# Shaping a minibinder against the toxin RelE

The binder covers a surface of the addiction module toxin RelE, from Alphaproteobacteria, where several strands meet a loop and the C-terminal helix. It is 93 residues long and reaches this surface mainly through its first two helices.

Target sequence: MKRVPITVRESPQFSAWADKLWAREERDAFVNFIARAPGVGDVIPGSGGFRKIRWGVGGKGKSGGARIIYFYMNDFTPLYLLLGYTKGDKDNLTQDELQTLRKIAAAAKAAVRNSMKR

Starting binder sequence: EEEEEEEESSSLLRKIIYAFFSVLFDMLEYRFDKAKGKMSKKQQKIWQEAFEKIEDVIEELAEKYPELRPLLKKFQKRLKKLIKKLKKVAKKQ

Modelled complex:
Amino acid sequence: MKRVPITVRESPQFSAWADKLWAREERDAFVNFIARAPGVGDVIPGSGGFRKIRWGVGGKGKSGGARIIYFYMNDFTPLYLLLGYTKGDKDNLTQDELQTLRKIAAAAKAAVRNSMKR
Amino acid sequence: EEEEEEEESSSLLRKIIYAFFSVLFDMLEYRFDKAKGKMSKKQQKIWQEAFEKIEDVIEELAEKYPELRPLLKKFQKRLKKLIKKLKKVAKKQ
Repeated sequence: MKRVPITVRESPQFSAWADKLWAREERDAFVNFIARAPGVGDVIPGSGGFRKIRWGVGGKGKSGGARIIYFYMNDFTPLYLLLGYTKGDKDNLTQDELQTLRKIAAAAKAAVRNSMKR
Repeated sequence: EEEEEEEESSSLLRKIIYAFFSVLFDMLEYRFDKAKGKMSKKQQKIWQEAFEKIEDVIEELAEKYPELRPLLKKFQKRLKKLIKKLKKVAKKQ
């Protein structure tokens, strides 16, 4: 049986944003969805594991909804919900910024894997 | 020319760094606290190396983005506490 959802952790920033935007049921639905399909979001190229996904929110998001940035590297480490924002907000990163995220991701992956393994 | 006022929370990079470190440290603190009573010397070295890698990245960020130093100091303080806890574990052996 391979249907165990991955552990999801929310940043305080994501939690605060979601509390204002979503009913609890909608938030739980998203968390349950991404926990079972962590790889469905679009990889942010060159970032080392950051992804973005669109998610419809109630009737407000008929053709546009929330955009969520999260970090996912494998099924053995938690998925990190990082930020949510609405369509139209800036969500582009420069190549230099992507390289910076890559360094952060590499250090975190090493630390997380080590703390989980032995 | 264009005003270079600090958009303290408007930079997407800053927001991602803040959120990412927030969850990373929550997770590290939780996992370290669960592990500290059963930690072998090999595991102590692994934790020490992990803390050092995170410390190095934070120092690089503080040099590259001086505007992030107040934010990064918050996480440096949390890291120092973890390192102190690790030293206490090493002494008990």

Every structure and outcome here is computed, with nothing measured in a lab. Each round mutates the running best and is compared with it, and only mutations from a round with a predicted gain carry forward.

## 1. Y18N

What happens when Y18N trades a ring on the binder's first helix for a small amide? The prediction holds steady. Tyr18 rests against target Gln13, which Asn18 only grazes, so this contact appears to matter little.

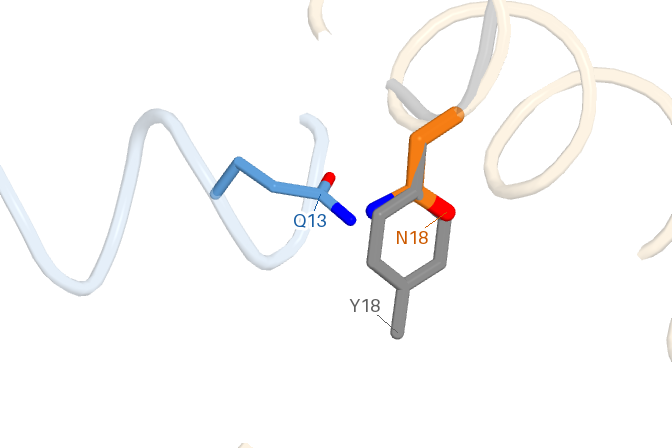
Y18N beside target Gln13, with the old side chain gray, the new one orange and the target blue. In every panel, a dashed line is a polar contact in that particular model; only those that persist from model to model count as bonds in the text.

## 2. A19L

How does the first helix take A19L? It suffers a large predicted loss. Ala19 sits against the target's strand residues Leu82 and Leu83, and with leucine the binder cannot be placed reliably. The larger side chain probably has no room.

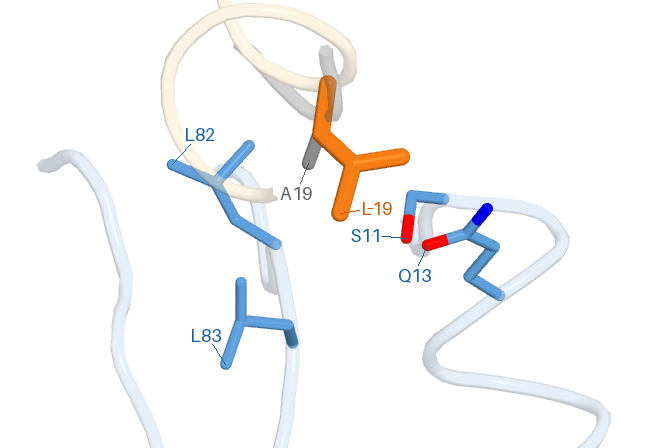
A19L with target Ser11, Gln13, Leu82 and Leu83.

## 3. I16E

What does I16E, a negative charge on the same helix, do? A large predicted loss follows. Ile16 nestles among target Phe50, Ile69 and Leu101. In a shifted pose, Glu16 instead meets target Leu83 and Leu93 and hydrogen-bonds to Tyr85, but lies near the negative Asp91. Repulsion and the cost of burying a charge likely outweigh that bond.

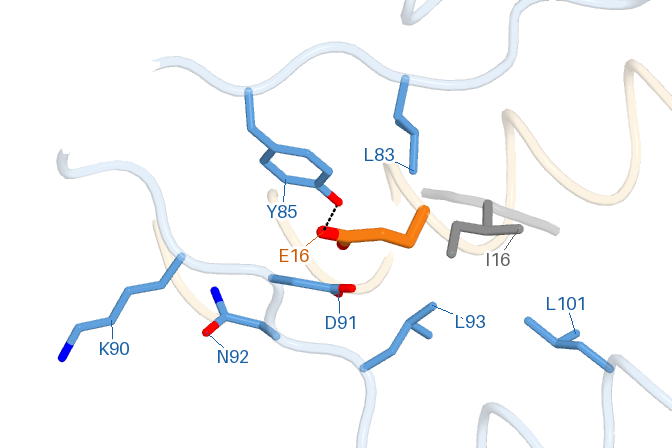
I16E with target Leu83, Tyr85, Asp91 and Leu93.

## 4. K42R

Does K42R, exchanging positive side chains on the second helix, matter? The predicted result is about the same. Lys42 lies against the like-charged target Arg118, while Arg42 finds no lasting partner, suggesting that the contact is dispensable.

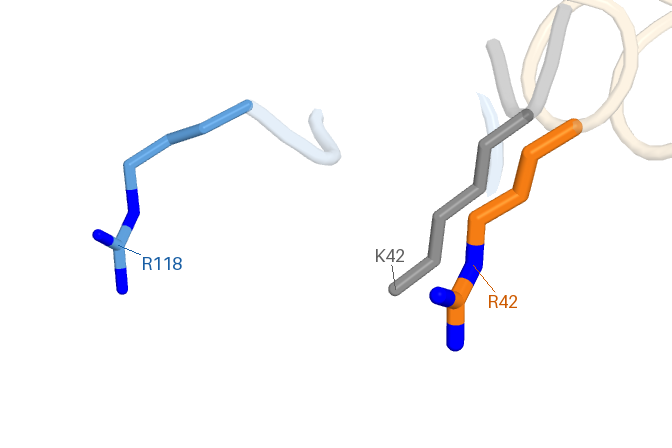
K42R with target Arg118.

## 5. I16V/K42I/K53R

How does I16V/K42I/K53R, spanning both helices, fare? It gives a predicted loss. Val16 keeps target Phe50 and Leu101 but swaps Ile69 for Leu83. Ile42 has no stable contact, and Arg53, like the lysine, only skims the target helix. Binder Lys64 also loses its hydrogen bond to target Thr100. Valine may fill its site less well, but no single mutation can be blamed.

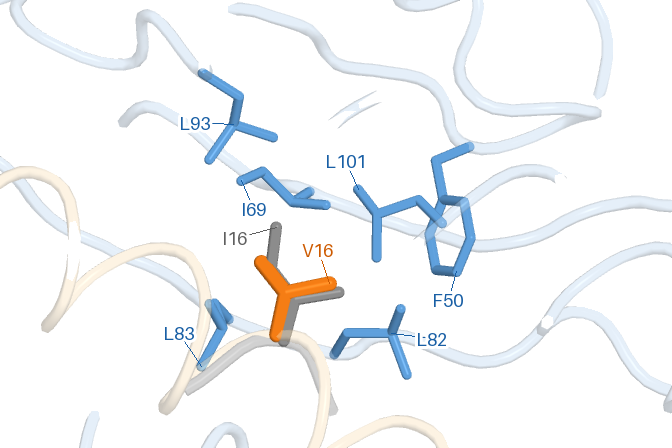
I16V with target Phe50, Ile69, Leu83 and Leu101.

## 6. L61V

What comes of shortening a second-helix side chain with L61V? The result is a predicted gain, and this design becomes the running best. Leu61 touches target Ile104, whereas Val61 touches Thr100 as well, and binder Val57 picks up target Lys103. The smaller residue may let the helices settle together better, although binder Lys64 gives up its salt bridge to target Asp96.

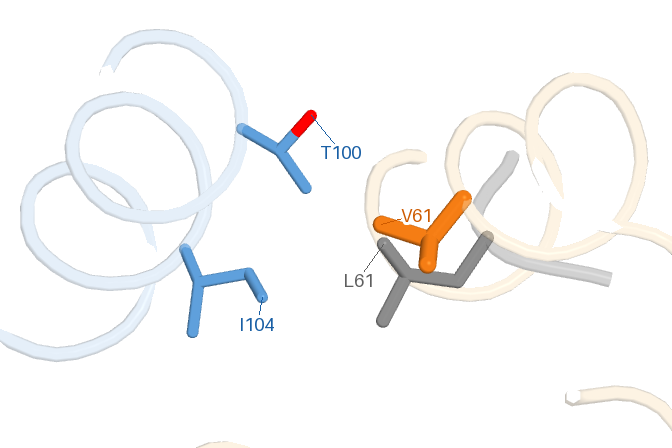
L61V with target Thr100 and Ile104.

## 7. I16Y

What if I16Y puts an aromatic ring on the first helix? The prediction hardly moves. Tyr16 keeps the isoleucine's target partners, now Phe50, Ile69, Leu93 and Leu101, and adds Ile44 and Leu83. The site seems to accept a larger, mostly nonpolar group without rewarding it.

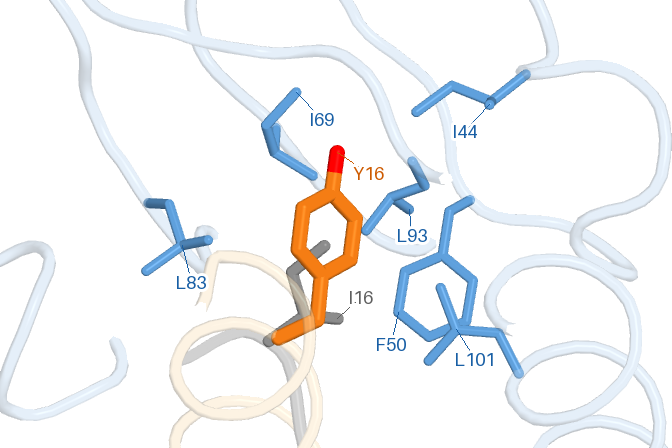
I16Y with target Ile44, Phe50, Ile69, Leu83, Leu93 and Leu101.

## 8. F20Q

And if F20Q replaces a first-helix ring with a polar amide? The predicted loss is large. Phe20 bridges the target's strands (Phe50, Phe71, Leu82) and helix (Ile104, Ala108). Gln20 hydrogen-bonds to the backbone of target Leu101 but lets go of Phe71, Leu82 and Ala108. One bond apparently cannot replace that nonpolar packing.

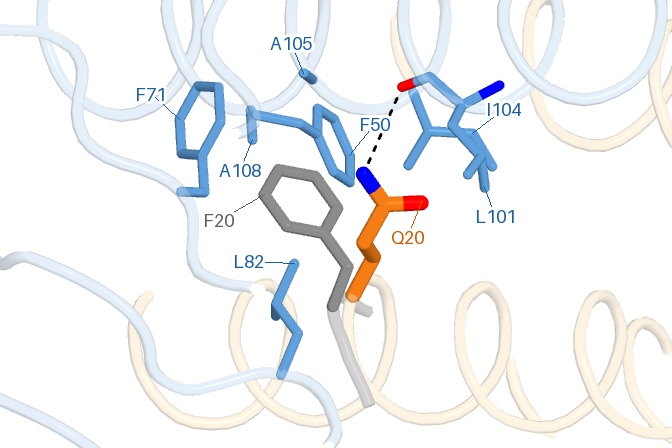
F20Q with target Phe50, Phe71, Leu82, Leu101 and Ile104.

## 9. K15L/I17F/E60Y

Where does K15L/I17F/E60Y, touching both helices, lead? It leads to a large predicted loss. Leu15 stays on target Leu83, and Phe17 spreads from target Ile104 to Thr100 and Leu101. Tyr60 still meets target Lys103 but lacks Glu60's salt bridge to it, while binder Val61 loses target Thr100. Crowding or the missing charge pair could be responsible, and this round cannot separate them.

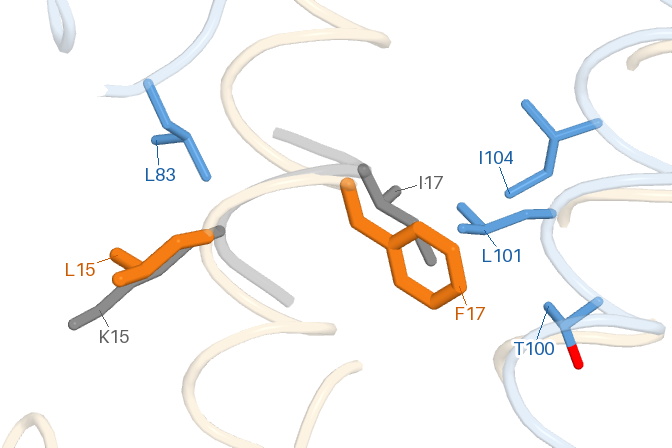
I17F and K15L with target Leu83, Thr100, Leu101 and Ile104.

## 10. L12F/Y18N/L24F

How does the first helix respond to L12F/Y18N/L24F? A predicted gain results, and all three mutations join L61V in the running best. Leu12 touches target Leu93, while Phe12 also reaches Ile69, Leu83, Tyr85 and Asp91. Phe24 keeps the leucine's contact with target Ala108, and position 18 stays at the fringe of target Gln13. Broader packing at position 12 is a plausible cause, but the credit belongs to the set.

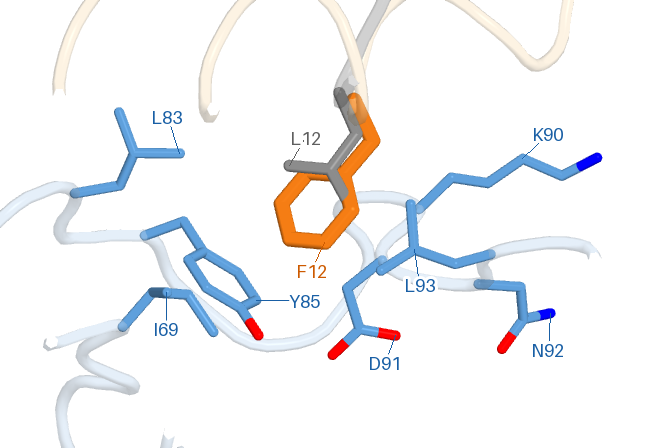
L12F with target Ile69, Leu83, Tyr85, Asp91 and Leu93.

## 11. K53I

What does K53I, removing a second-helix charge, change? The design comes out level in the prediction. Ile53 settles on target Ala107 and Ala110, which Lys53 only brushes, yet the added packing brings no evident benefit.

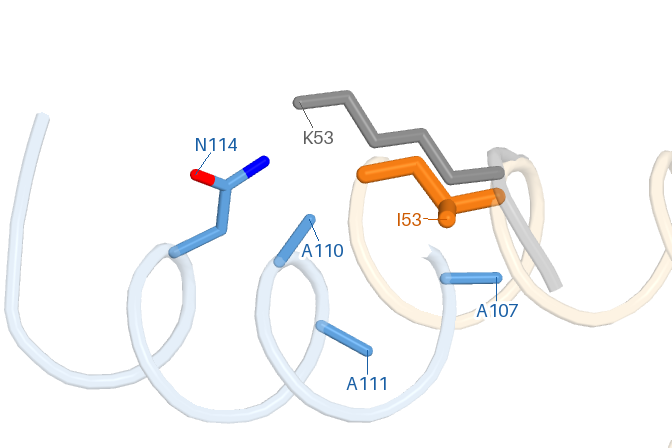
K53I with target Ala107, Ala110, Ala111 and Asn114.

## 12. E49K

What about reversing a charge on that helix with E49K? No real change is predicted. Neither Glu49 nor Lys49 holds a lasting contact with the target, which likely explains the tolerance.

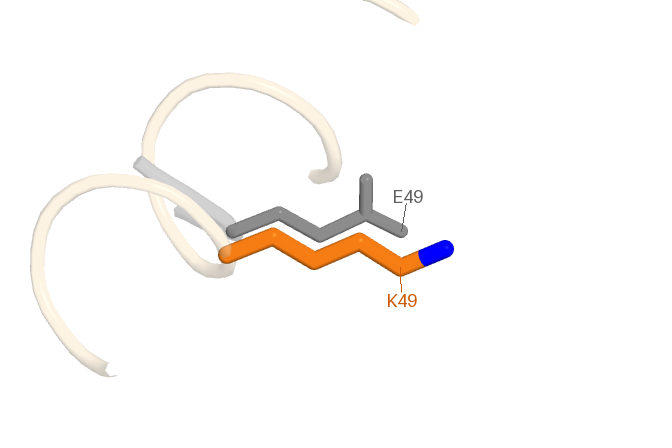
E49K, with no target residue near enough to draw.

## 13. I16D/F20E/K64L

What follows from I16D/F20E/K64L, across both helices? The design takes a large predicted loss. Beforehand, Ile16 and Phe20 share the nonpolar patch around target Phe50, and Lys64 touches target Asp96. Afterward, no dependable arrangement of the complex emerges. Two acids facing that patch are the likely cause, in line with rounds 3 and 8, though none of the mutations is isolated.

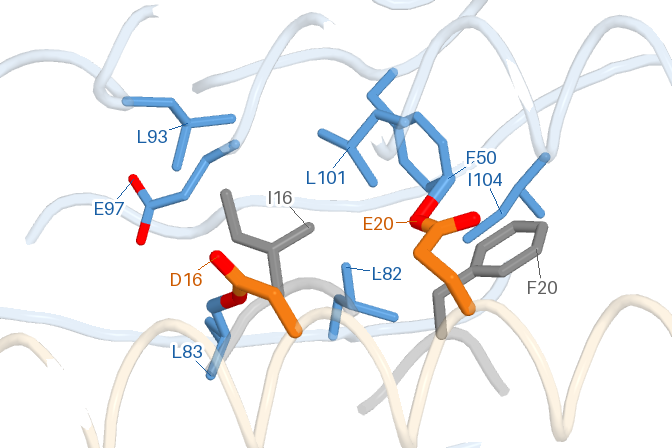
F20E and I16D with target Phe50, Leu82, Leu101 and Ile104.

## 14. N18Q

Does lengthening a first-helix amide with N18Q make a difference? The prediction is essentially unchanged. Gln18 reaches target Gln13 more fully than Asn18 does, and again this contact seems to count for little.

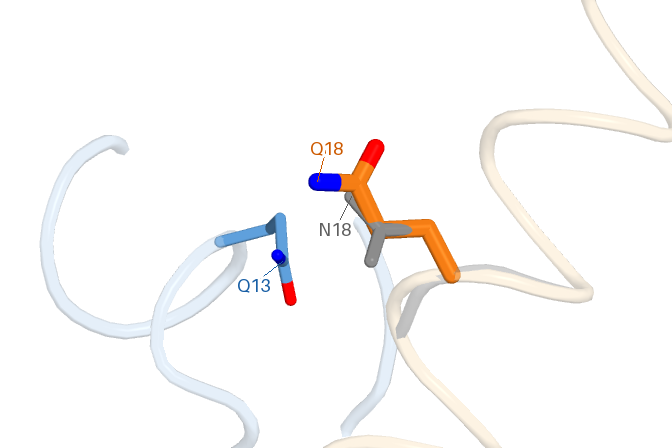
N18Q with target Gln13.

## 15. F12P/R14Y/I46G

How do the two helices handle F12P/R14Y/I46G? There is no clear predicted gain or loss. Pro12 gives up the phenylalanine's strand contacts and touches target Lys90 and Asp91 in the loop. Position 14 remains without a steady partner, and Gly46 only grazes target Asn114, where Ile46 rests. A new salt bridge from binder Glu49 to target Lys117 may compensate, or Phe12 may matter less than its contacts suggest.

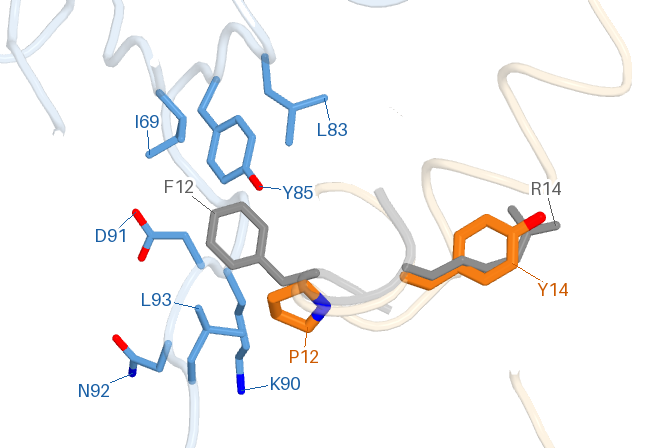
F12P and R14Y with target Ile69, Tyr85, Lys90 and Asp91.

## 16. F20L

What does F20L, a first-helix swap between nonpolar residues, bring? It brings a large predicted loss. Leu20 keeps target Phe50 and Phe71 but loses Tyr80, Leu82, Ile104 and Ala108. Being nonpolar is apparently not enough, and the ring's size and shape seem necessary to span strands and helix.

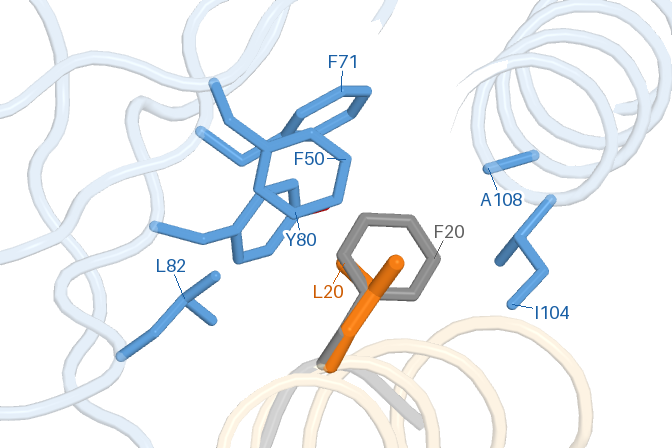
F20L with target Phe50, Phe71, Tyr80, Leu82, Ile104 and Ala108.

## What RelE wants from a binder

The overall best is the round 10 design, carrying L12F/Y18N/L24F/L61V. It shows a large predicted gain over the start and has a confidently modelled interface.

Final binder sequence: EEEEEEEESSSFLRKIINAFFSVFFDMLEYRFDKAKGKMSKKQQKIWQEAFEKIEDVIEEVAEKYPELRPLLKKFQKRLKKLIKKLKKVAKKQ

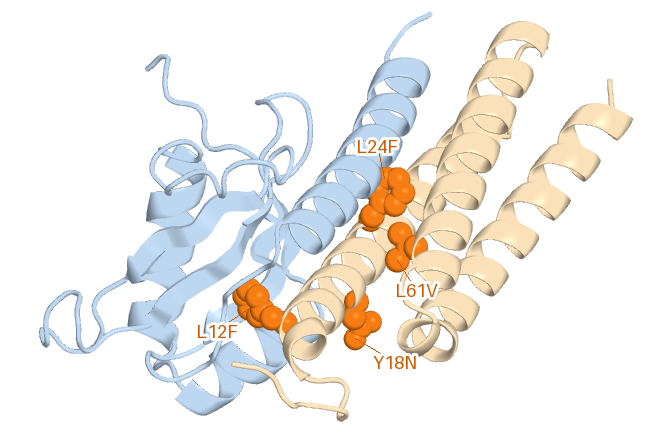
The final complex, with the target pale blue, the binder pale orange and the mutated side chains as orange spheres.

The predictions favor a nonpolar first-helix face set between the target's strands and C-terminal helix. Binder position 20 does best with phenylalanine, position 19 with a small alanine, and position 16 with a sizeable uncharged residue such as isoleucine or tyrosine. On the second helix, they prefer valine to leucine at 61, against target Thr100 and Ile104. Binder Phe12 and Phe24 are favored as part of a set with Asn18, though Phe12 appears replaceable. Binder positions 18, 42, 49 and 53 tolerate the single swaps tried.

The predictions argue against an acid at binder position 16, added bulk at 19 and losing the ring at 20. More tentatively, they favor keeping the salt bridge from binder Glu60 to target Lys103 and avoiding large rings at binder positions 17 and 60 together.